# Designing a nanobody against a RelE/RelB antitoxin

The target is the antitoxin of a RelE/RelB toxin-antitoxin system from Thermoactinomycetaceae.

Target sequence: MLMQPALSTDVRKNWSEFFDMVVRGKPQAVQRNRDLAMFIALPHMREILKRYRFTLEIIQEDDGSFTGELQEVDLMWNTDSIDQLKKILAQDLMEYARNYMEEFNLHFHSPNRRDHFPYVLHVLIHDNLVDIVKLIDGDLERT

Starting nanobody, numbered sequentially along the chain: QVQLQESGGGLVQPGGSLRLSCAASGTTISESSMGWYRQAPGKERELVASIYPRMGPAYAESVEGRFTISRDNVKNTLYLQMNSLKPEDTAMYYCRDMTSDSWGQGTQVTVSS

The two are predicted to dock like this:
Amino acid sequence: MLMQPALSTDVRKNWSEFFDMVVRGKPQAVQRNRDLAMFIALPHMREILKRYRFTLEIIQEDDGSFTGELQEVDLMWNTDSIDQLKKILAQDLMEYARNYMEEFNLHFHSPNRRDHFPYVLHVLIHDNLVDIVKLIDGDLERT
Amino acid sequence: QVQLQESGGGLVQPGGSLRLSCAASGTTISESSMGWYRQAPGKERELVASIYPRMGPAYAESVEGRFTISRDNVKNTLYLQMNSLKPEDTAMYYCRDMTSDSWGQGTQVTVSS
């Protein structure tokens, strides 16, 4: 590993100093035996995750209803009411993200779910539904 | 109050199939995150399949390709179709409404020759 890790025993002895170096300095790697982990301050994580946004595609169906899809997580809904579409999808995202992390082993090791992880993590570092709605880009597409 | 009742368990030979059902009341399963969990003796309970509002299902690696989770929104019932059953699938199977954190009582599946 090109990044030089700190030893876990040294981190344990100097926890407050280590935490301050992470928060006010830079990301740090920590090694315990063969295991490696990284500590990253939340602002740096936000910088990494900022590109993981949701693209809303909306198609009007032949019967006049609307189908909306968040392409990055394969989340879709058909509705007659476009106004609530982003809010409902954002609510679904928040619940999915919570369940993804609660059952991380199942989701991360599933081939069709592994790529969702950075999007899930990006959702989870926000505080509320309004913030999640802001992660959804897109307007009604004309057919 | 959410109530979940599993059924469809039983004894089956390796390679056989079973279909589990979970009848729900006090919740609308189409608007809930639903899961099938299993617990073998001496092991921790594990999620094997989940289904979310407006999203396709997810499966544990150990059951992918063999199990199919689905639901009937009219009957408000969750299903688990289990094909190509193996002895390691032997467990008590539980239905969970993951949104409300409600559990059924479980149905036993035993795969033995």

Every structure and binding effect described here is a computer prediction, not a measurement.

## CDR3 and the target helix around Glu95

Trial 1 changes the starting nanobody with Ile29→Leu, Met98→Leu and Thr99→Ser. Ile29 has no steady partner, Met98 rests on target Asn99, and Thr99 both packs against and hydrogen-bonds to target Glu95. The variant underperforms in silico. Leu29 makes no lasting contact and Leu98 still meets Asn99, while Ser99 keeps the hydrogen bond but loses the packing. Threonine's methyl group may matter, though its effect is not isolated.

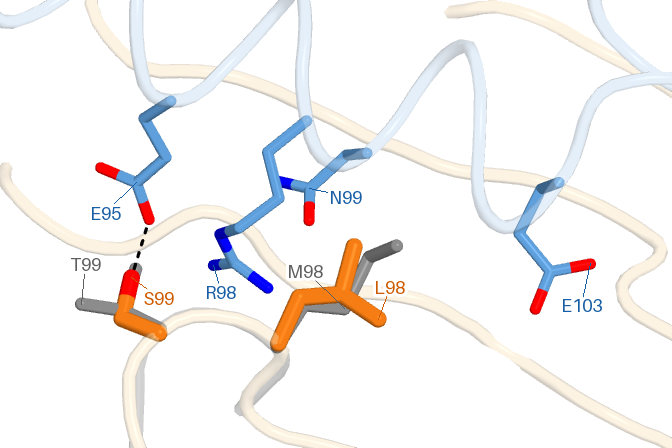
Met98→Leu and Thr99→Ser near target Glu95 and Asn99, with old side chains gray, new ones orange and target residues blue. Dashes in these pictures mark polar contacts in a single prediction; only those that persist from model to model count as bonds in the text.

## CDR2 and the surface around target Tyr96

Trial 2 tries Ser32→Arg and Tyr52→Trp. Ser32 has no regular contact, whereas Tyr52 lies against target Tyr96 and Asn99 and hydrogen-bonds to target His107. Predicted binding is much weaker than for the starting design, which remains the current lead. No reliable bound arrangement emerges, so there are no new contacts to interpret.

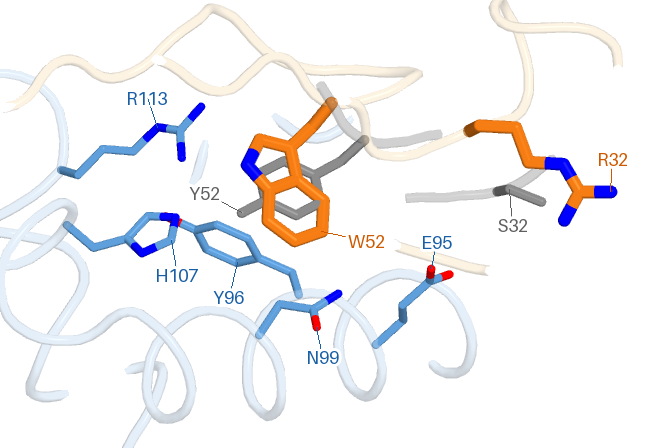
Tyr52→Trp and Ser32→Arg, with target Tyr96, Asn99 and His107.

Trial 3 pairs Tyr52→Val with Gly56→Ser, replacing the same tyrosine and a glycine whose backbone bonds to target Arg113. The pair is expected to hurt greatly, and the nanobody's placement becomes uncertain. Losing the bond to target His107 may contribute, since valine's side chain cannot make it.

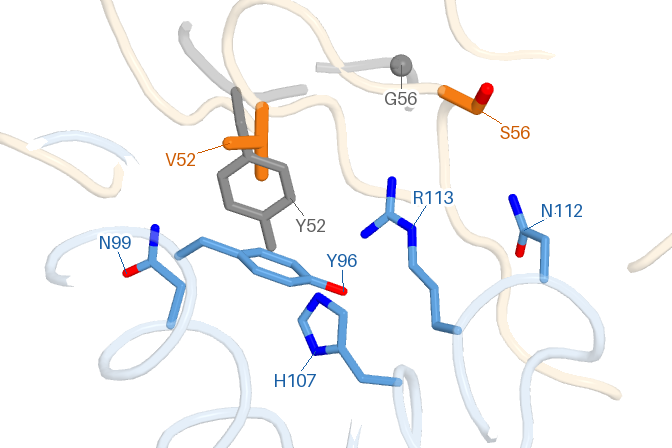
Tyr52→Val and Gly56→Ser beside target Tyr96, His107 and Arg113.

Trial 4 makes Met55→Tyr and Thr99→Asn. Met55 nestles among target Val73, Leu75, Tyr96 and Arg113, and Thr99 holds target Glu95. This design underperforms badly in silico and yields no dependable complex. A rigid ring may fit poorly where flexible methionine sits, but either change could be responsible.

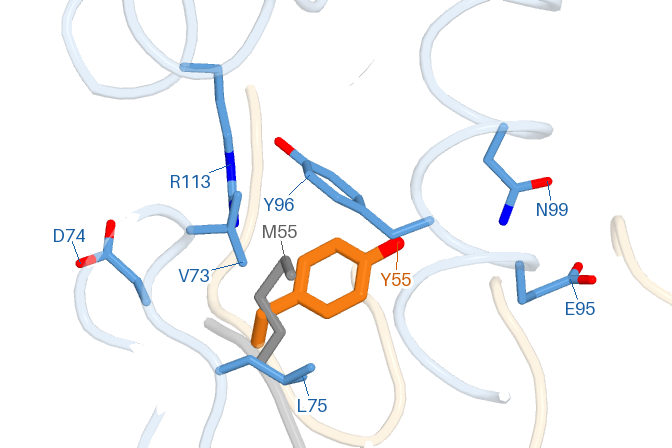
Met55→Tyr among target Val73, Leu75, Tyr96 and Arg113.

Trial 5 introduces Arg54→Pro and Thr99→Pro, again altering the partner of target Glu95. Arg54 pairs its backbone with that of target Met76, leans on target Trp77 and Ile88, and forms a salt bridge with target Asp92. The variant is predicted to bind far more weakly, with no trustworthy structure. Proline lacks both a backbone NH and a polar side chain, which could disrupt either site.

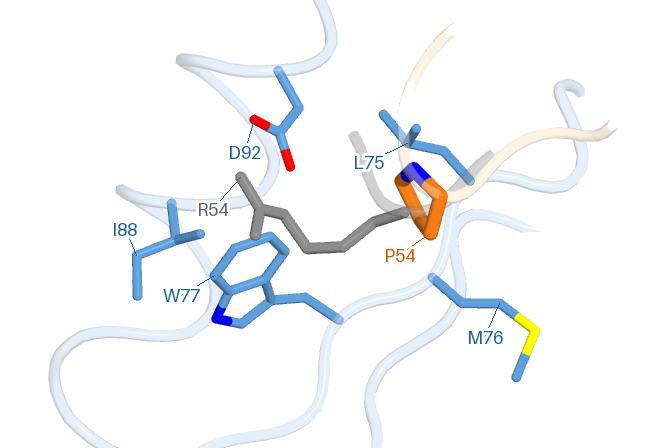
Arg54→Pro beside target Met76, Trp77 and Asp92.

Trial 6 combines Tyr52→Arg, Arg54→Ser and Gly56→Arg, at positions that bond to target His107, Asp92 and Arg113, respectively. The combination is expected to hurt. Arg52 takes over the Asp92 salt bridge, while Ser54 and Arg56 preserve their backbone bonds. However, the His107 bond disappears, and binder Ser33, Pro57 and Met98 each lose an interaction. These scattered losses may outweigh the gains.

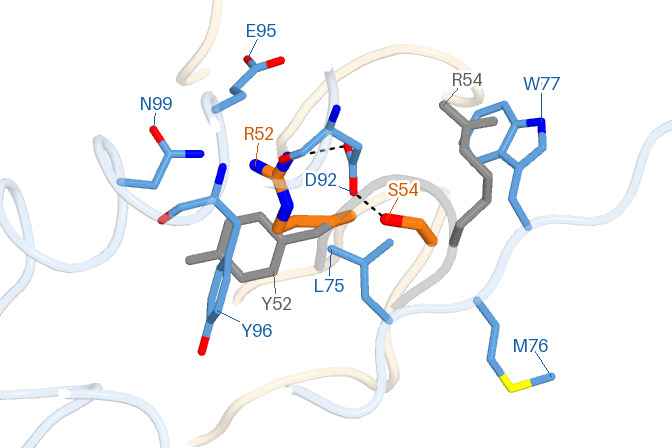
Arg54→Ser and Tyr52→Arg, with target Met76, Asp92 and Tyr96.

## Polar contacts along the target helix

Trial 7 tests Ser33→Asp and Tyr59→Pro. Ser33 hydrogen-bonds to target Glu95 and Asn99, while Tyr59 only grazes target Leu106 and Ser110. In silico, the pair underperforms by a wide margin. Without a credible bound structure the cause stays open, although proline might distort the nanobody's backbone.

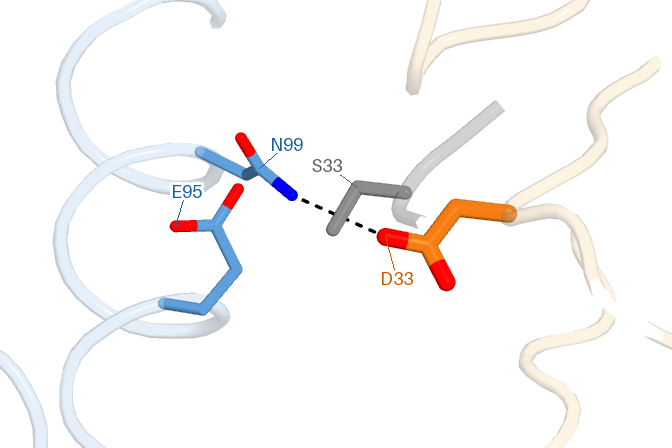
Ser33→Asp next to target Glu95 and Asn99.

Trial 8 brings together Tyr52→Trp, Arg54→Lys and Arg96→Tyr. Besides the partners of target His107 and Asp92, this replaces an arginine that forms salt bridges with target Glu102 and Glu103. Much weaker binding is predicted, and the model cannot place the nanobody with confidence. Removing a positive charge beside those glutamates is one plausible cost.

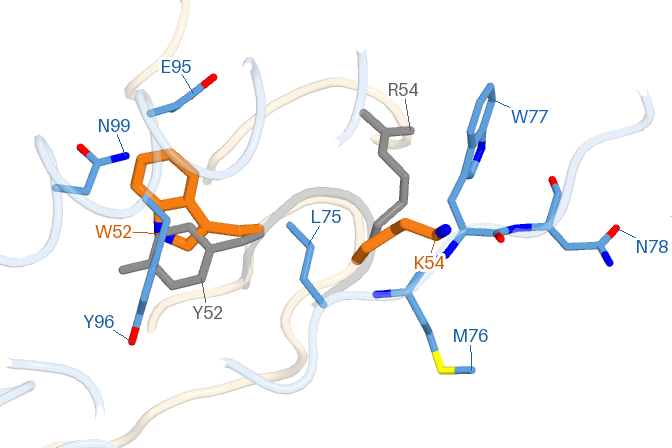
Arg54→Lys and Tyr52→Trp laid onto the current lead's pose, near target Met76, Trp77 and Tyr96.

Trial 9 makes Ser33→Asn, Pro53→Ile and Gly56→Ser. Ser33 bonds to target Glu95 and Asn99, Pro53 brushes target Leu75 and Asp92, and Gly56 bonds to target Arg113. The variant underperforms the starting design in silico. Ile53 now presses on Asp92 and Ser56 keeps the backbone bond, but Asn33 only skims the helix. Binder Pro57 also loses its bond and Thr99 its packing, so the added contact probably fails to compensate.

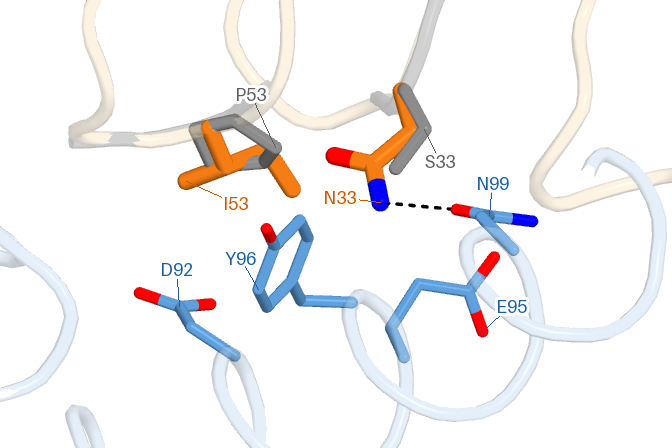
Ser33→Asn and Pro53→Ile, with target Asp92, Glu95 and Asn99.

## Binder position 54 and the target strand

Trial 10 combines Ser32→Arg, at a position without a steady partner, with Arg54→Tyr, which replaces the arginine paired with target Asp92. The variant is predicted to bind more tightly and becomes the current lead. Tyr54 keeps the backbone bond to target Met76, spreads across target Leu75, Trp77, Asp92, Glu95 and Tyr96, and bonds to the backbone of that Tyr96. Binder Tyr52 and Thr99 lose some packing. Because Arg32 finds no stable contact, the broad fit of the new ring is the likelier explanation, though the changes are not separated.

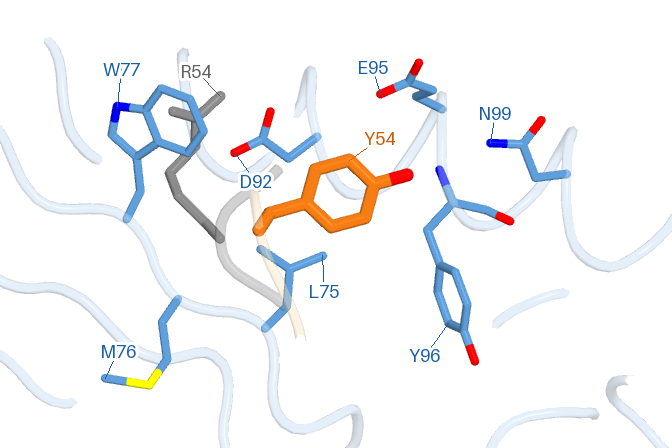
Arg54→Tyr among target Leu75, Met76, Trp77, Asp92 and Tyr96.

Trial 11 applies Tyr52→Phe and Tyr54→Arg, removing the hydroxyl from the partner of target His107 and the ring just placed by the strand. Together they are expected to hurt severely. Arg54 regains its salt bridge with target Asp92, and Phe52 lies against target Tyr96, Asn99 and Arg113 without bonding to His107. The drop exceeds the preceding gain, suggesting that the Tyr52 hydroxyl matters in this arrangement.

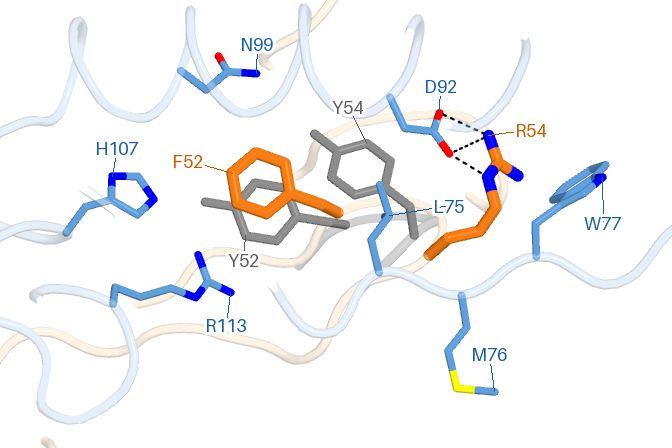
Tyr54→Arg and Tyr52→Phe, with target Trp77, Asp92 and His107.

Trial 12 tries Tyr54→Asn and Tyr59→Leu, exchanging one broadly packed ring and another that lightly touches target Leu106 and Ser110. The design underperforms the current lead heavily in silico, and its docking is uncertain. Asparagine is probably too small to cover the surface that Tyr54 does, but the leucine may also contribute.

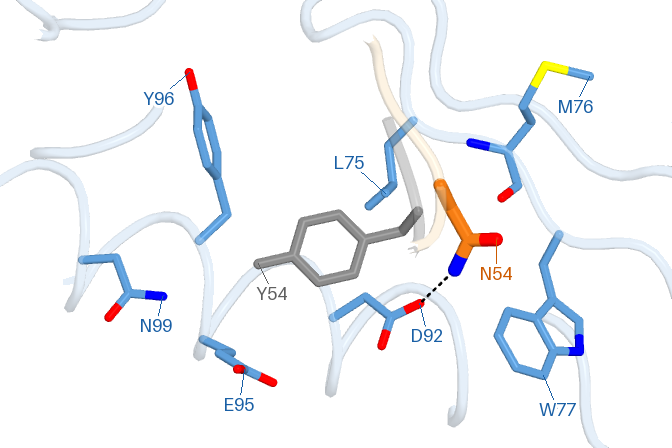
Tyr54→Asn near target Leu75, Trp77 and Tyr96.

## CDR1, CDR2 and target Arg113

Trial 13 makes Ser33→Glu, Met34→Asn and Pro57→His. Ser33 bonds to target Glu95 and Asn99, Met34 has no consistent contact, and the Pro57 backbone bonds to target Arg113. This set outperforms the current lead in silico, and all three changes are carried forward.

The nanobody shifts on the target. Glu33 hydrogen-bonds to target Asn99 and His107 and forms a salt bridge with target Arg113, the His57 backbone bonds to target Asn112, and Asn34 has no steady partner. Binder Arg32 now pairs with target Asp92 and Glu95, and binder Ser50 bonds to Arg113. These complementary charges and bonds plausibly repay the loss of the Tyr52 bond to His107 and of the Tyr54 contacts with target Leu75 and Met76.

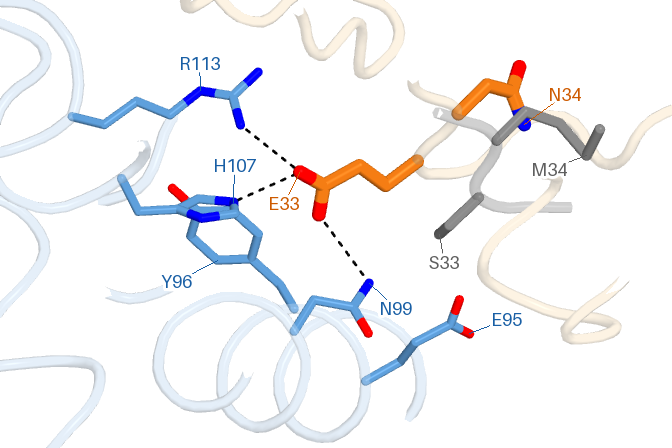
Ser33→Glu and Met34→Asn, with target Asn99, His107 and Arg113.

Trial 14 tests Arg32→Phe and Ser50→Arg, replacing the partner of target Asp92 and Glu95 and a partner of target Arg113. Binding is predicted to be far weaker, and no convincing complex forms in the model. Phenylalanine cannot make salt bridges, and Arg50 could repel Arg113, so both changes are suspects.

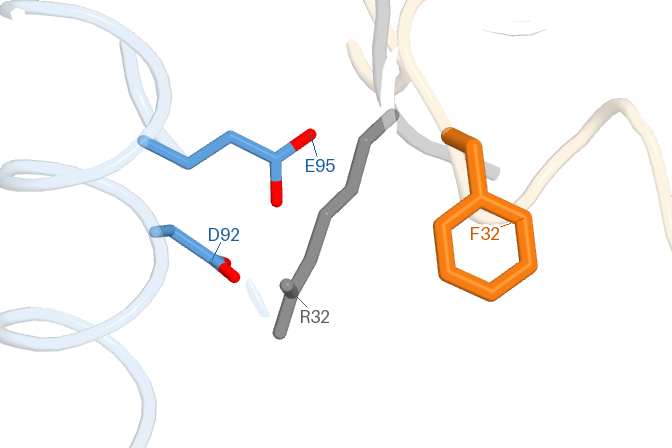
Arg32→Phe laid onto the current lead's pose, beside target Asp92 and Glu95.

Trial 15 makes Tyr52→Ile and His57→Pro in the lead from trial 13. There, Tyr52 rests on target Leu75 and Tyr96, and the His57 backbone bonds to target Asn112. The pair is expected to help and is kept. Ile52 fits against target Tyr96 and Arg113, and Pro57 retains the Asn112 bond, although binder Gly56 loses its own. Binder Tyr54 gains contacts with target Glu69 and Asp74. With Glu33 now bonding to target His107, position 52 may need only a nonpolar side chain.

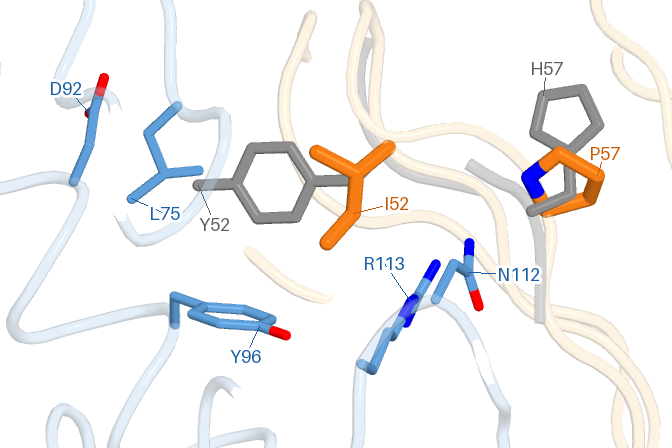
Tyr52→Ile and His57→Pro near target Tyr96, Asn112 and Arg113.

## The whole interface

The best design comes from trial 15 and carries Ser32→Arg, Ser33→Glu, Met34→Asn, Tyr52→Ile and Arg54→Tyr. It far outperforms the start in silico, with a confidently modelled interface.

Final sequence: QVQLQESGGGLVQPGGSLRLSCAASGTTISERENGWYRQAPGKERELVASIIPYMGPAYAESVEGRFTISRDNVKNTLYLQMNSLKPEDTAMYYCRDMTSDSWGQGTQVTVSS

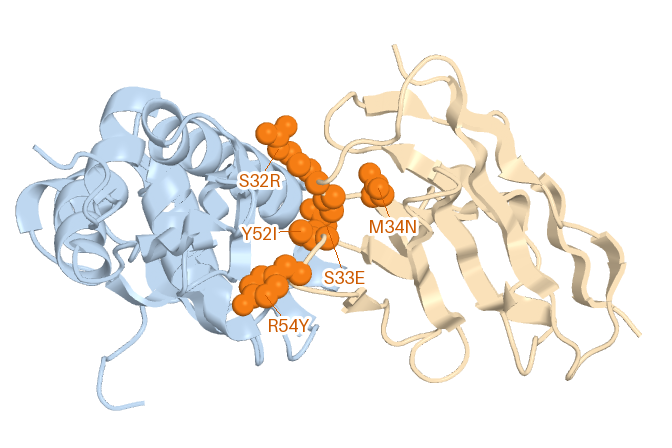
The final complex, with the target pale blue, the binder pale orange and side chains that differ from the start as orange spheres.

The predictions favor a binder that matches this target's charges: Arg32 against target Asp92, Glu33 against target Arg113, and Arg96 against target Glu102. Hydrogen bonds support these pairs, from binder Glu33 to target Asn99 and His107, Ser50 to target Arg113, Thr99 to target Glu95, and framework Tyr37 to target Glu103.

In CDR2, they favor tyrosine at 54 along the target strand, flexible Met55 against target Leu75 and Tyr96, and a backbone at 55 to 57 that bonds to target Asn112 and Arg113. Position 52 depends on context: tyrosine is favored while it bonds to target His107, and isoleucine suits the shifted arrangement.

The predictions argue against tryptophan at binder position 52, small residues at 54, proline at 54, 59 or 99, arginine at 50, and removing the paired positive charges at 32 or 96. Each of these comes bundled with other changes, so the individual cautions remain inferences.